Mutations in a minibinder against a halobacterial ArsR/SmtB family transcription factor

A proline near the start of a helix presents its nonpolar ring in an otherwise largely polar, positively charged patch of the target, an ArsR/SmtB family transcription factor from Halobacteria. The binder is a 76-residue minibinder. All structures here are computed, and the effect of each mutation is inferred from the predicted interface rather than measured.

Target sequence: MTELPADEIFERHADLCQVLCNAKRQKMLYVLKDGERTVTDLAETTDIPQPTVSQHLRKMRDKGVVTKRTEGNRSYYTIRDDRLVEASMKIREVLFDTLEEEQTLGLEA

Starting binder sequence: SMRKEFERRFGKLAKSPDNRAFLEHVLEVVDFEDMEEEDAEDQAPYFLRYVREKGISDDIVREAIRILKELAREYN

The predicted pose of the binder on its target:
Amino acid sequence: MTELPADEIFERHADLCQVLCNAKRQKMLYVLKDGERTVTDLAETTDIPQPTVSQHLRKMRDKGVVTKRTEGNRSYYTIRDDRLVEASMKIREVLFDTLEEEQTLGLEA
Amino acid sequence: SMRKEFERRFGKLAKSPDNRAFLEHVLEVVDFEDMEEEDAEDQAPYFLRYVREKGISDDIVREAIRILKELAREYN
Repeated sequence: MTELPADEIFERHADLCQVLCNAKRQKMLYVLKDGERTVTDLAETTDIPQPTVSQHLRKMRDKGVVTKRTEGNRSYYTIRDDRLVEASMKIREVLFDTLEEEQTLGLEA
Repeated sequence: SMRKEFERRFGKLAKSPDNRAFLEHVLEVVDFEDMEEEDAEDQAPYFLRYVREKGISDDIVREAIRILKELAREYN
């Protein structure tokens, strides 16, 4: 018989996953895994417009996924906990395995 | 959808070619799926810079931000 954590833990887990459940935010996390970036750096690297990047960084910061530090006129963003990136990379591994299977089985349209 | 409603409301104001170009830019760079009022306010400096570089009136930015905030309130 499996004992379950409180429902609140599952609800908080789902809320955190919703922050990560966005293609543009995953691109930003992928870039941020290599170190801190400004909004301008992220926009250039991801090829996502700067207003869009700013919107997603605000949401990630509000949910504790990234932190902001200010030095002069520049704001630098970093990932607060590397395990969020590690989890995302594990999901990416599954994706790549699936794509390889599709190519091997000739499932292309 | 918020995108279509912005297009409808702001499109009534975007009669000139310059204002139409601004509308198209807003539709390109704003993520309407994750828009909140705070985002509209935070984007104002970027849009002001854009229109000033293009020789477009600042007033059109004020109208765009107003509509974005209204829609963020309505869809949240």

In the starting model, binder Val29 in helix 2 and Gln43 and Tyr46 in helix 3 surround that proline, target Pro51. The binder's connecting loop carries Asp31, Asp34 and Glu36 toward target Arg25, Gln55, His56, Arg58 and Lys59. Binder Glu38 and Asp39, in helix 3, also meet target Arg58. Each mutant is compared with the parent, meaning the best design up to that point.

1. D34Q changes a binder loop aspartate that forms a salt bridge with target Arg25, makes a backbone hydrogen bond to Gln55 and rests against Lys59. When introduced into this binder, it improves predicted binding. Gln34 hydrogen-bonds to target Arg25 and lies against His56, while binder Gln43 gains a hydrogen bond to the backbone of target Pro51. The longer, neutral side chain may fit better while still giving the arginine a polar partner. This mutant becomes the parent.

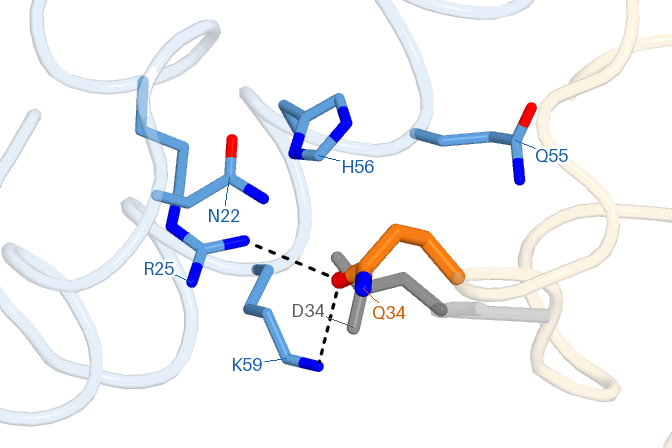
D34Q near target Asn22, Arg25, Gln55, His56 and Lys59, with the old side chain gray, the new one orange and target residues blue. The close-ups each come from a single predicted structure, whose polar contacts are dashed; the text counts only contacts that most of the models share.

2. D31T replaces a binder loop aspartate that pairs with target Lys24, touches Thr52, hydrogen-bonds to His56 and makes a backbone hydrogen bond to Gln55. Incorporating it is predicted to reduce affinity sharply. The mutant cannot be placed reliably on the target, so its contacts are unknown. Threonine lacks the charge for the salt bridge, and its branching may also disturb the loop.

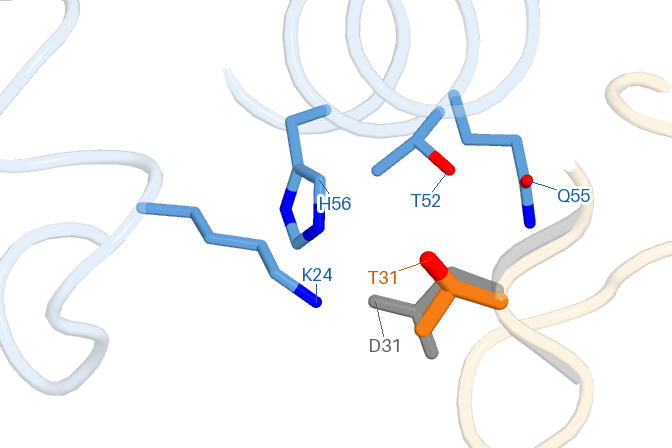
D31T laid onto the parent's pose, with target Lys24, Thr52, Gln55 and His56.

3. V30H alters a binder loop valine that only grazes target Thr52 and Gln55. With it in place, modelled binding is far weaker than for the parent, and no dependable arrangement of the complex emerges. The valine's slight contacts do not explain this. It may help shape the loop in a way that the larger, more polar histidine cannot.

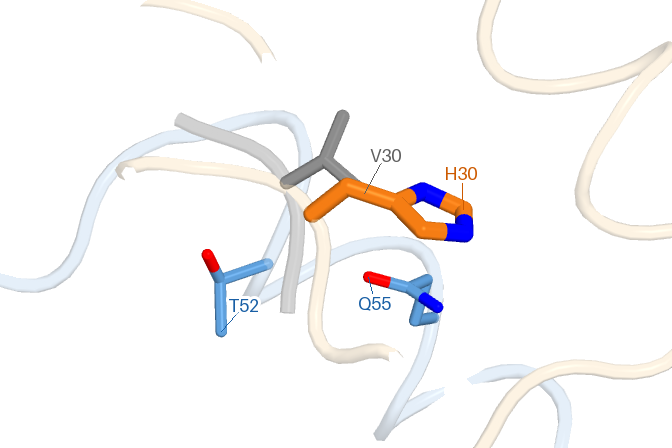
V30H beside target Thr52 and Gln55.

4. E36W puts tryptophan in place of a binder loop glutamate that lies along target Arg58 and forms salt bridges with both Arg58 and Lys59. In this binder, the mutation severely impairs predicted binding. The model leaves the binder's position uncertain, probably because a bulky neutral ring cannot replace an acid between two positive charges.

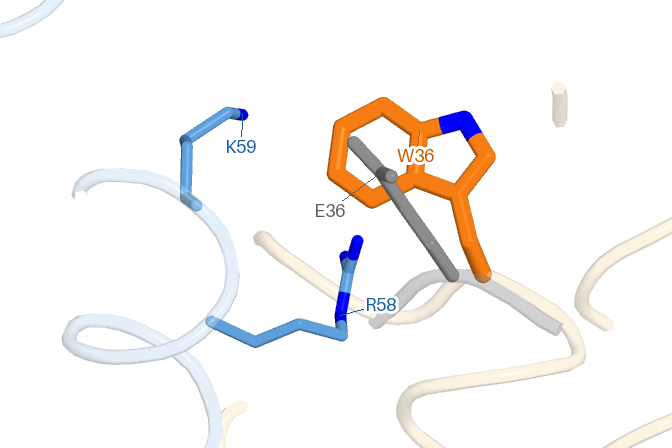
E36W laid onto the parent's pose, with target Arg58 and Lys59.

5. Q34R changes the binder glutamine that hydrogen-bonds to target Arg25 and leans on His56. Incorporating it is expected to lower affinity greatly. No trustworthy docking results. Charge repulsion is a likely cause, since the new arginine would sit near target Arg25 and Lys59.

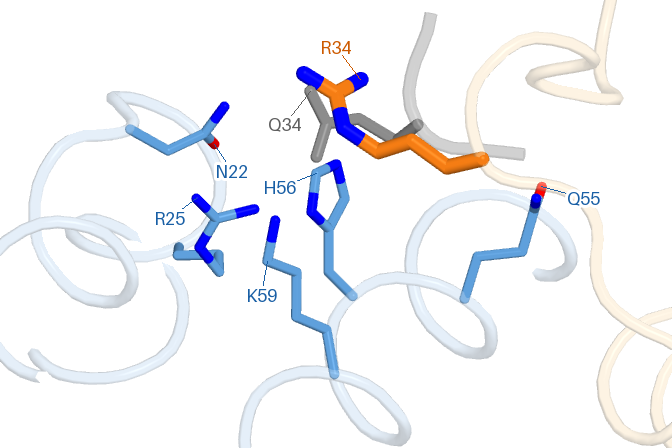
Q34R among target Asn22, Arg25, Gln55, His56 and Lys59.

6. D42K reverses the charge of an aspartate in binder helix 3 that has only marginal contact with target Arg58. With lysine there, computed binding is much weaker than for the parent, and the binding geometry is unresolved. Charges act beyond direct contact, so the aspartate may help attract a basic surface that lysine would repel.

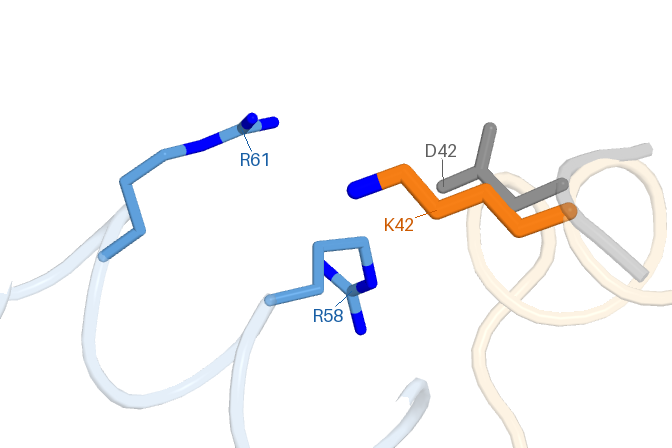
D42K laid onto the parent's pose, with target Arg58 and Arg61.

7. Q43I replaces a glutamine in binder helix 3 that sits against target Pro51 and hydrogen-bonds to its backbone and to target Gln55. When introduced, it improves predicted binding. Ile43 gives up those hydrogen bonds and packs against target Pro51 and Gln55, while binder Gln34 gains contact with target Lys59. A nonpolar side chain probably suits the proline ring better than an amide that must shed water to bind. The parent now carries D34Q and Q43I.

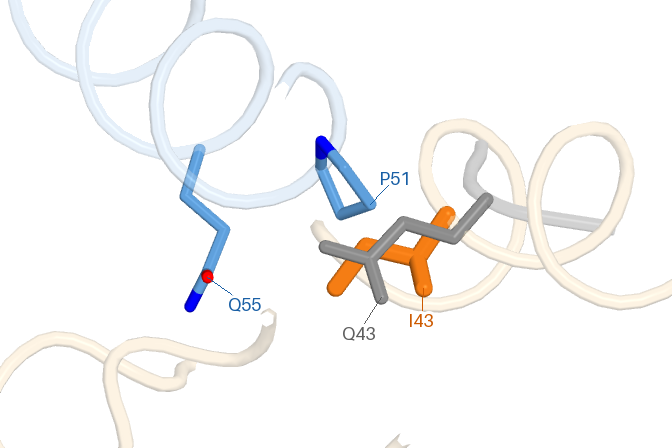
Q43I beside target Pro51 and Gln55.

8. V29P changes a valine in binder helix 2 that contacts target Pro49 and Pro51 and hydrogen-bonds through its backbone to target Thr52, including that residue's main chain. Incorporating it is predicted to cut affinity steeply. The model finds no convincing placement. Proline has no backbone NH to donate and tends to distort helices, so it plausibly spoils the alignment of the two main chains.

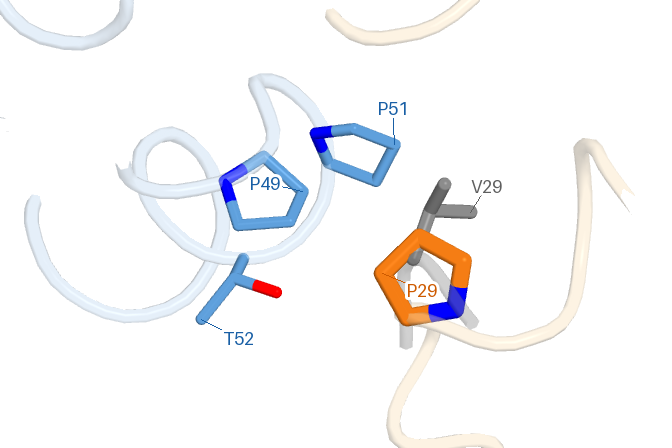
V29P with target Pro49, Pro51 and Thr52.

9. Q34D restores the starting residue where binder Gln34 now hydrogen-bonds to target Arg25 and touches His56 and Lys59. With aspartate back, predicted binding is far weaker than for the parent, and the complex is poorly defined. The direction agrees with the first mutant, suggesting that reach and fit matter more here than negative charge. The contacts do not explain why aspartate fares so badly alongside binder Ile43.

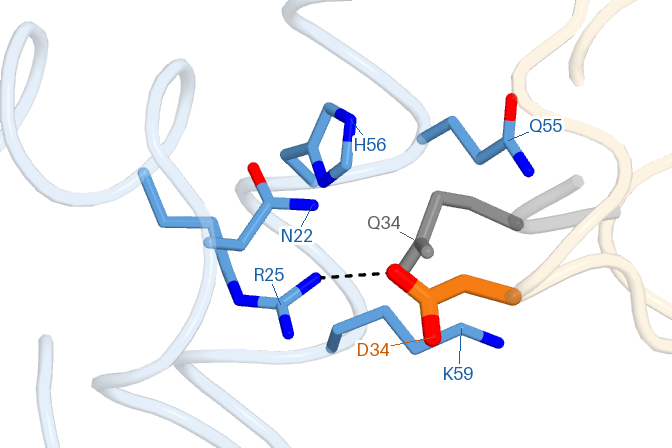
Q34D among target Asn22, Arg25, Gln55, His56 and Lys59.

10. I43V trims a carbon from the binder isoleucine that rests on target Pro51 and Gln55. Introduced into the parent, it impairs modelled binding. Val43 still meets target Pro51 but no longer reaches Gln55. Being nonpolar is apparently not enough, and the side chain seems to need the length to span both residues.

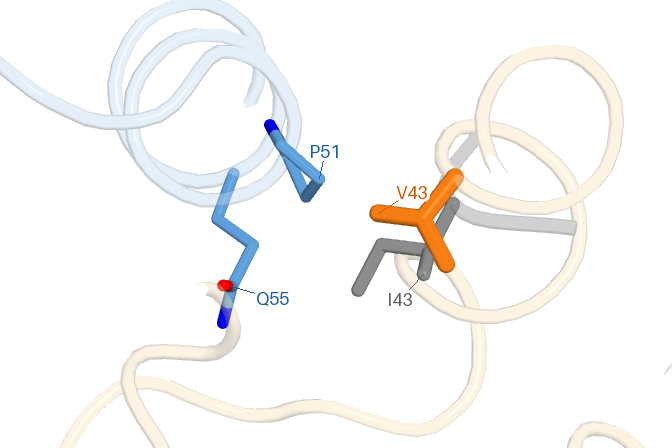
I43V beside target Pro51 and Gln55.

11. Y46I replaces a tyrosine in binder helix 3 that lies against target Gln50 and Pro51. Incorporating it is expected to reduce affinity. Ile46 touches the same target residues, and binder Asp39 gains packing against target Arg58, so no lost partner accounts for the decline. A broad aromatic ring may cover this surface better than a compact, branched chain.

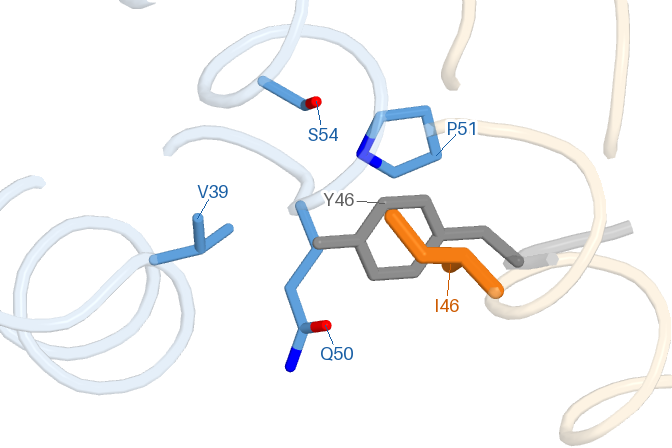
Y46I with target Val39, Gln50, Pro51 and Ser54.

12. Q34W places a large ring where the binder's glutamine hydrogen-bonds to target Arg25 and contacts His56 and Lys59. With it in place, predicted binding is weaker than for the parent. Trp34 presses against the same residues without the hydrogen bond, binder Asp31 loses contact with target Thr52, and binder Glu36 comes near the like-charged target Asp62. The bulk seems to shift the loop, and the added packing apparently does not compensate.

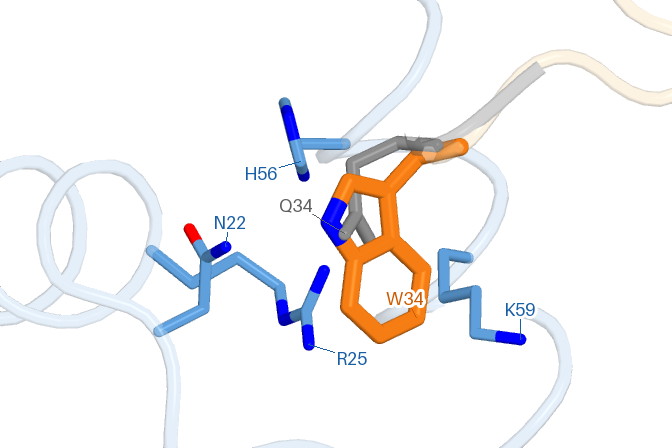
Q34W among target Asn22, Arg25, His56 and Lys59.

13. Y46A removes the binder ring that covers target Gln50 and Pro51. In this binder, it greatly impairs computed binding. Ala46 reaches only target Pro51. Taken with the milder loss for isoleucine, this suggests that the position contributes according to how much of the surface it covers.

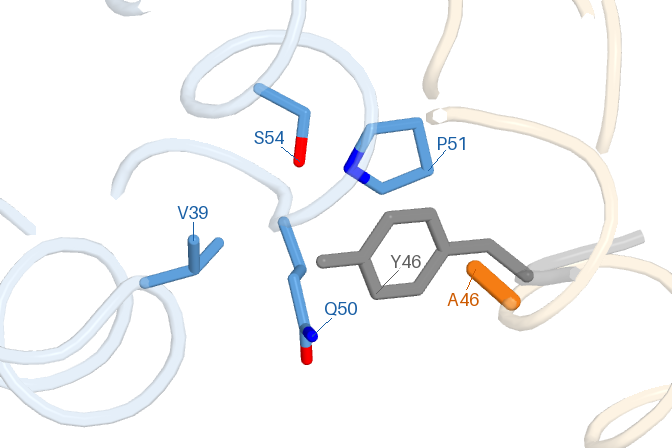
Y46A with target Val39, Gln50, Pro51 and Ser54.

14. E38R reverses the charge of a glutamate in binder helix 3 that leans on target Arg58. Incorporating it is predicted to reduce affinity. Arg38 forms a salt bridge with target Asp62 but stays against target Arg58, bringing positive charges together. Binder Asp42 gains a salt bridge to that target arginine, while binder Glu36 loses its packing there. The new ion pairs probably offset only part of the repulsion.

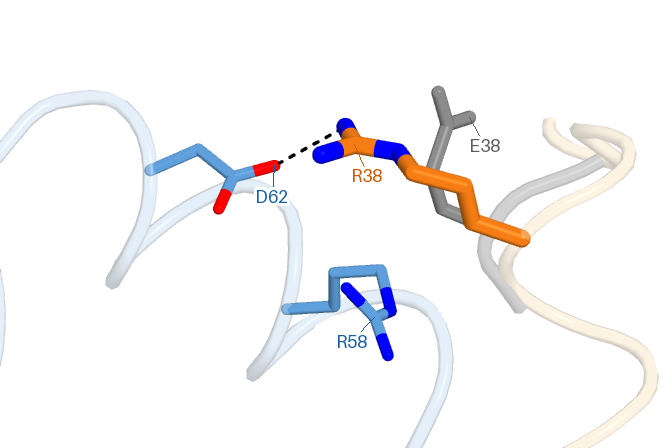
E38R beside target Arg58 and Asp62.

15. D31R puts a long, basic side chain in place of the binder aspartate that pairs with target Lys24 and engages Thr52, Gln55 and His56. With it in place, modelled binding is far weaker than for the parent. The binder has no well-defined position on the target. Arginine would face the positive charge of target Lys24, but neutral threonine also fares badly, so losing the small acid is likely the shared cause.

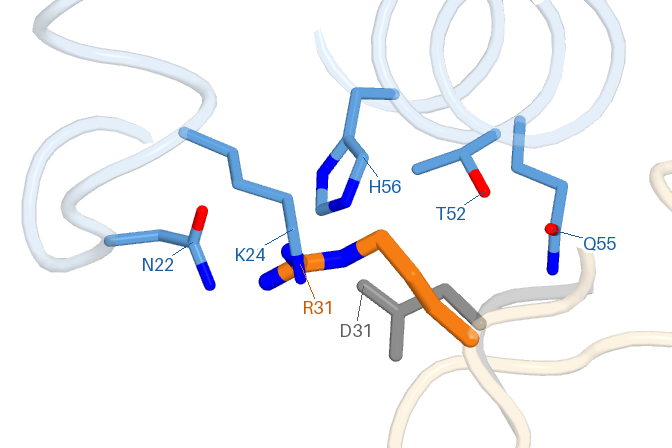
D31R laid onto the parent's pose, with target Asn22, Lys24, Thr52, Gln55 and His56.

16. Q34M substitutes a nonpolar chain of similar length for the binder glutamine that hydrogen-bonds to target Arg25 and touches His56 and Lys59. When introduced, it impairs predicted binding. Met34 keeps the packing but loses the hydrogen bond. Binder Asp31 also loses its salt bridge to target Lys24 and its contact with Thr52, and binder Glu36 no longer pairs with target Lys59. The amide may therefore help hold the whole loop in position.

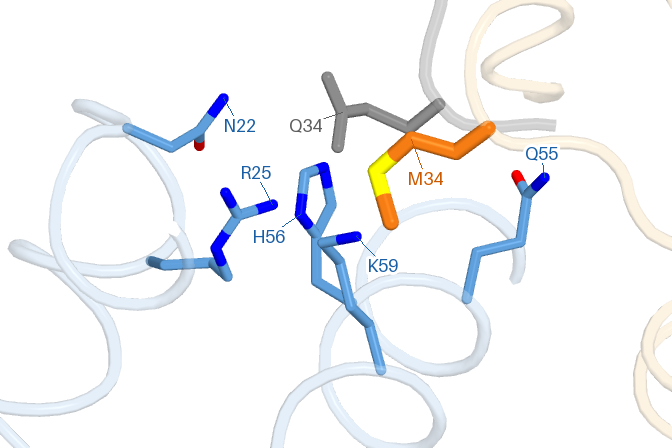
Q34M among target Asn22, Arg25, Gln55, His56 and Lys59.

17. E36D shortens the binder loop acid that lies along target Arg58 and pairs with both Arg58 and Lys59. Incorporating it is expected to reduce affinity greatly. Asp36 keeps those salt bridges but loses the packing, and binder Glu38 gains a salt bridge to target Arg58. These changes hardly explain so large a drop. Glutamate's extra methylene may allow both packing and a more relaxed geometry for the ion pairs.

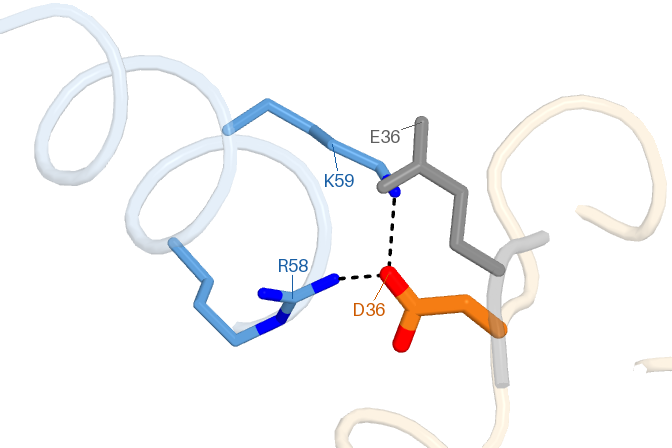
E36D beside target Arg58 and Lys59.

18. E38Q neutralizes the binder glutamate next to target Arg58 while preserving its size. With glutamine there, computed binding is much weaker than for the parent. Gln38 still rests against the target arginine, so weaker electrostatic attraction is a possible cause. The contacts leave unclear why this costs more than reversing the charge, although the pairing with target Asp62 may have cushioned E38R.

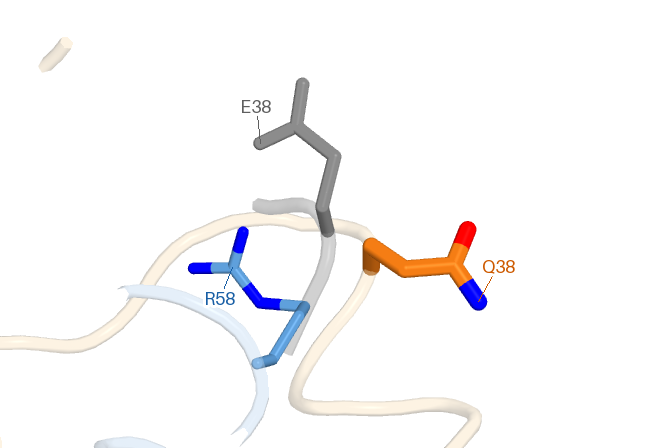
E38Q beside target Arg58.

19. E28G removes the side chain of a glutamate in binder helix 2 that just brushes target Pro49. Introduced into this binder, it has essentially no effect on predicted binding. Gly28 remains at the fringe of that proline, suggesting that the side chain adds little to the interface. The mutation is not carried forward.

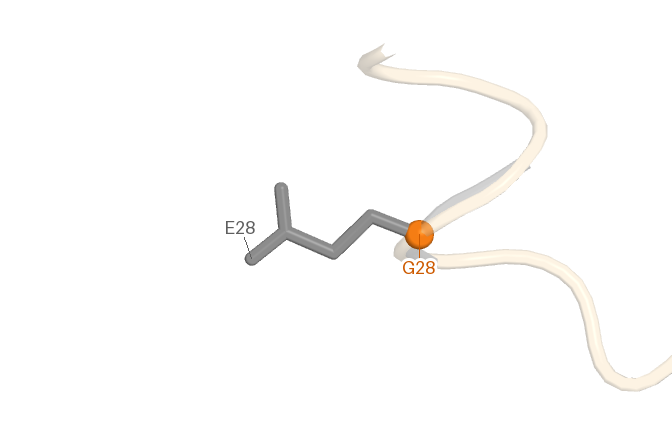
E28G, with no target residue close enough to be drawn.

The best design overall carries D34Q and Q43I. Its predicted binding is far better than that of the starting design, though the modelled interface is only moderately confident.

Final binder sequence: SMRKEFERRFGKLAKSPDNRAFLEHVLEVVDFEQMEEEDAEDIAPYFLRYVREKGISDDIVREAIRILKELAREYN

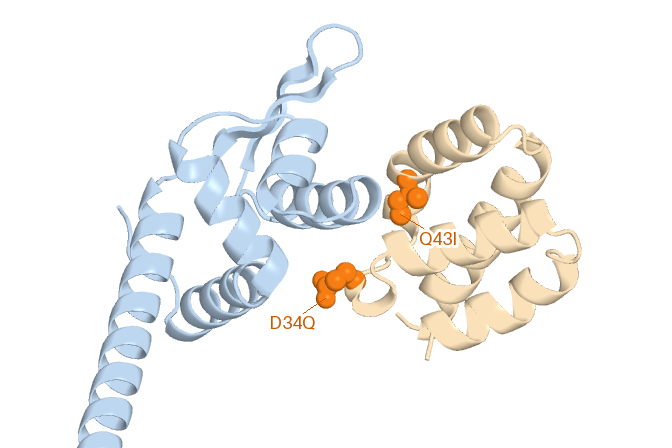
The final complex, with the target pale blue, the binder pale orange and the side chains introduced by D34Q and Q43I as orange spheres.

Against this target, the predictions favor a nonpolar cover over target Pro51, made of binder Val29, Ile43 and Tyr46. Binder position 29 appears to need a backbone free to hydrogen-bond with target Thr52, which argues against proline. Position 43 does best with a hydrophobic chain long enough to reach target Gln55, and position 46 with a broad ring over target Gln50 and Pro51. Smaller side chains at either position weaken predicted binding.

Along the target's basic surface, the predictions favor specific acids: binder Asp31 for target Lys24 and His56, the full length of binder Glu36 for target Arg58 and Lys59, and binder Glu38 and Asp42 near target Arg58. Binder position 34 is the exception, where neutral glutamine, combining a hydrogen bond to target Arg25 with packing, outperforms the charged and nonpolar alternatives tried. Binder Asp39 pairs with target Arg58 and binder Arg49 hydrogen-bonds to target Gln50, but neither is tested by mutation. The predictions disfavor adding positive charge to this face of the binder, putting bulky rings at loop positions 30, 34 or 36, and even conservative changes to binder Glu36 or Glu38.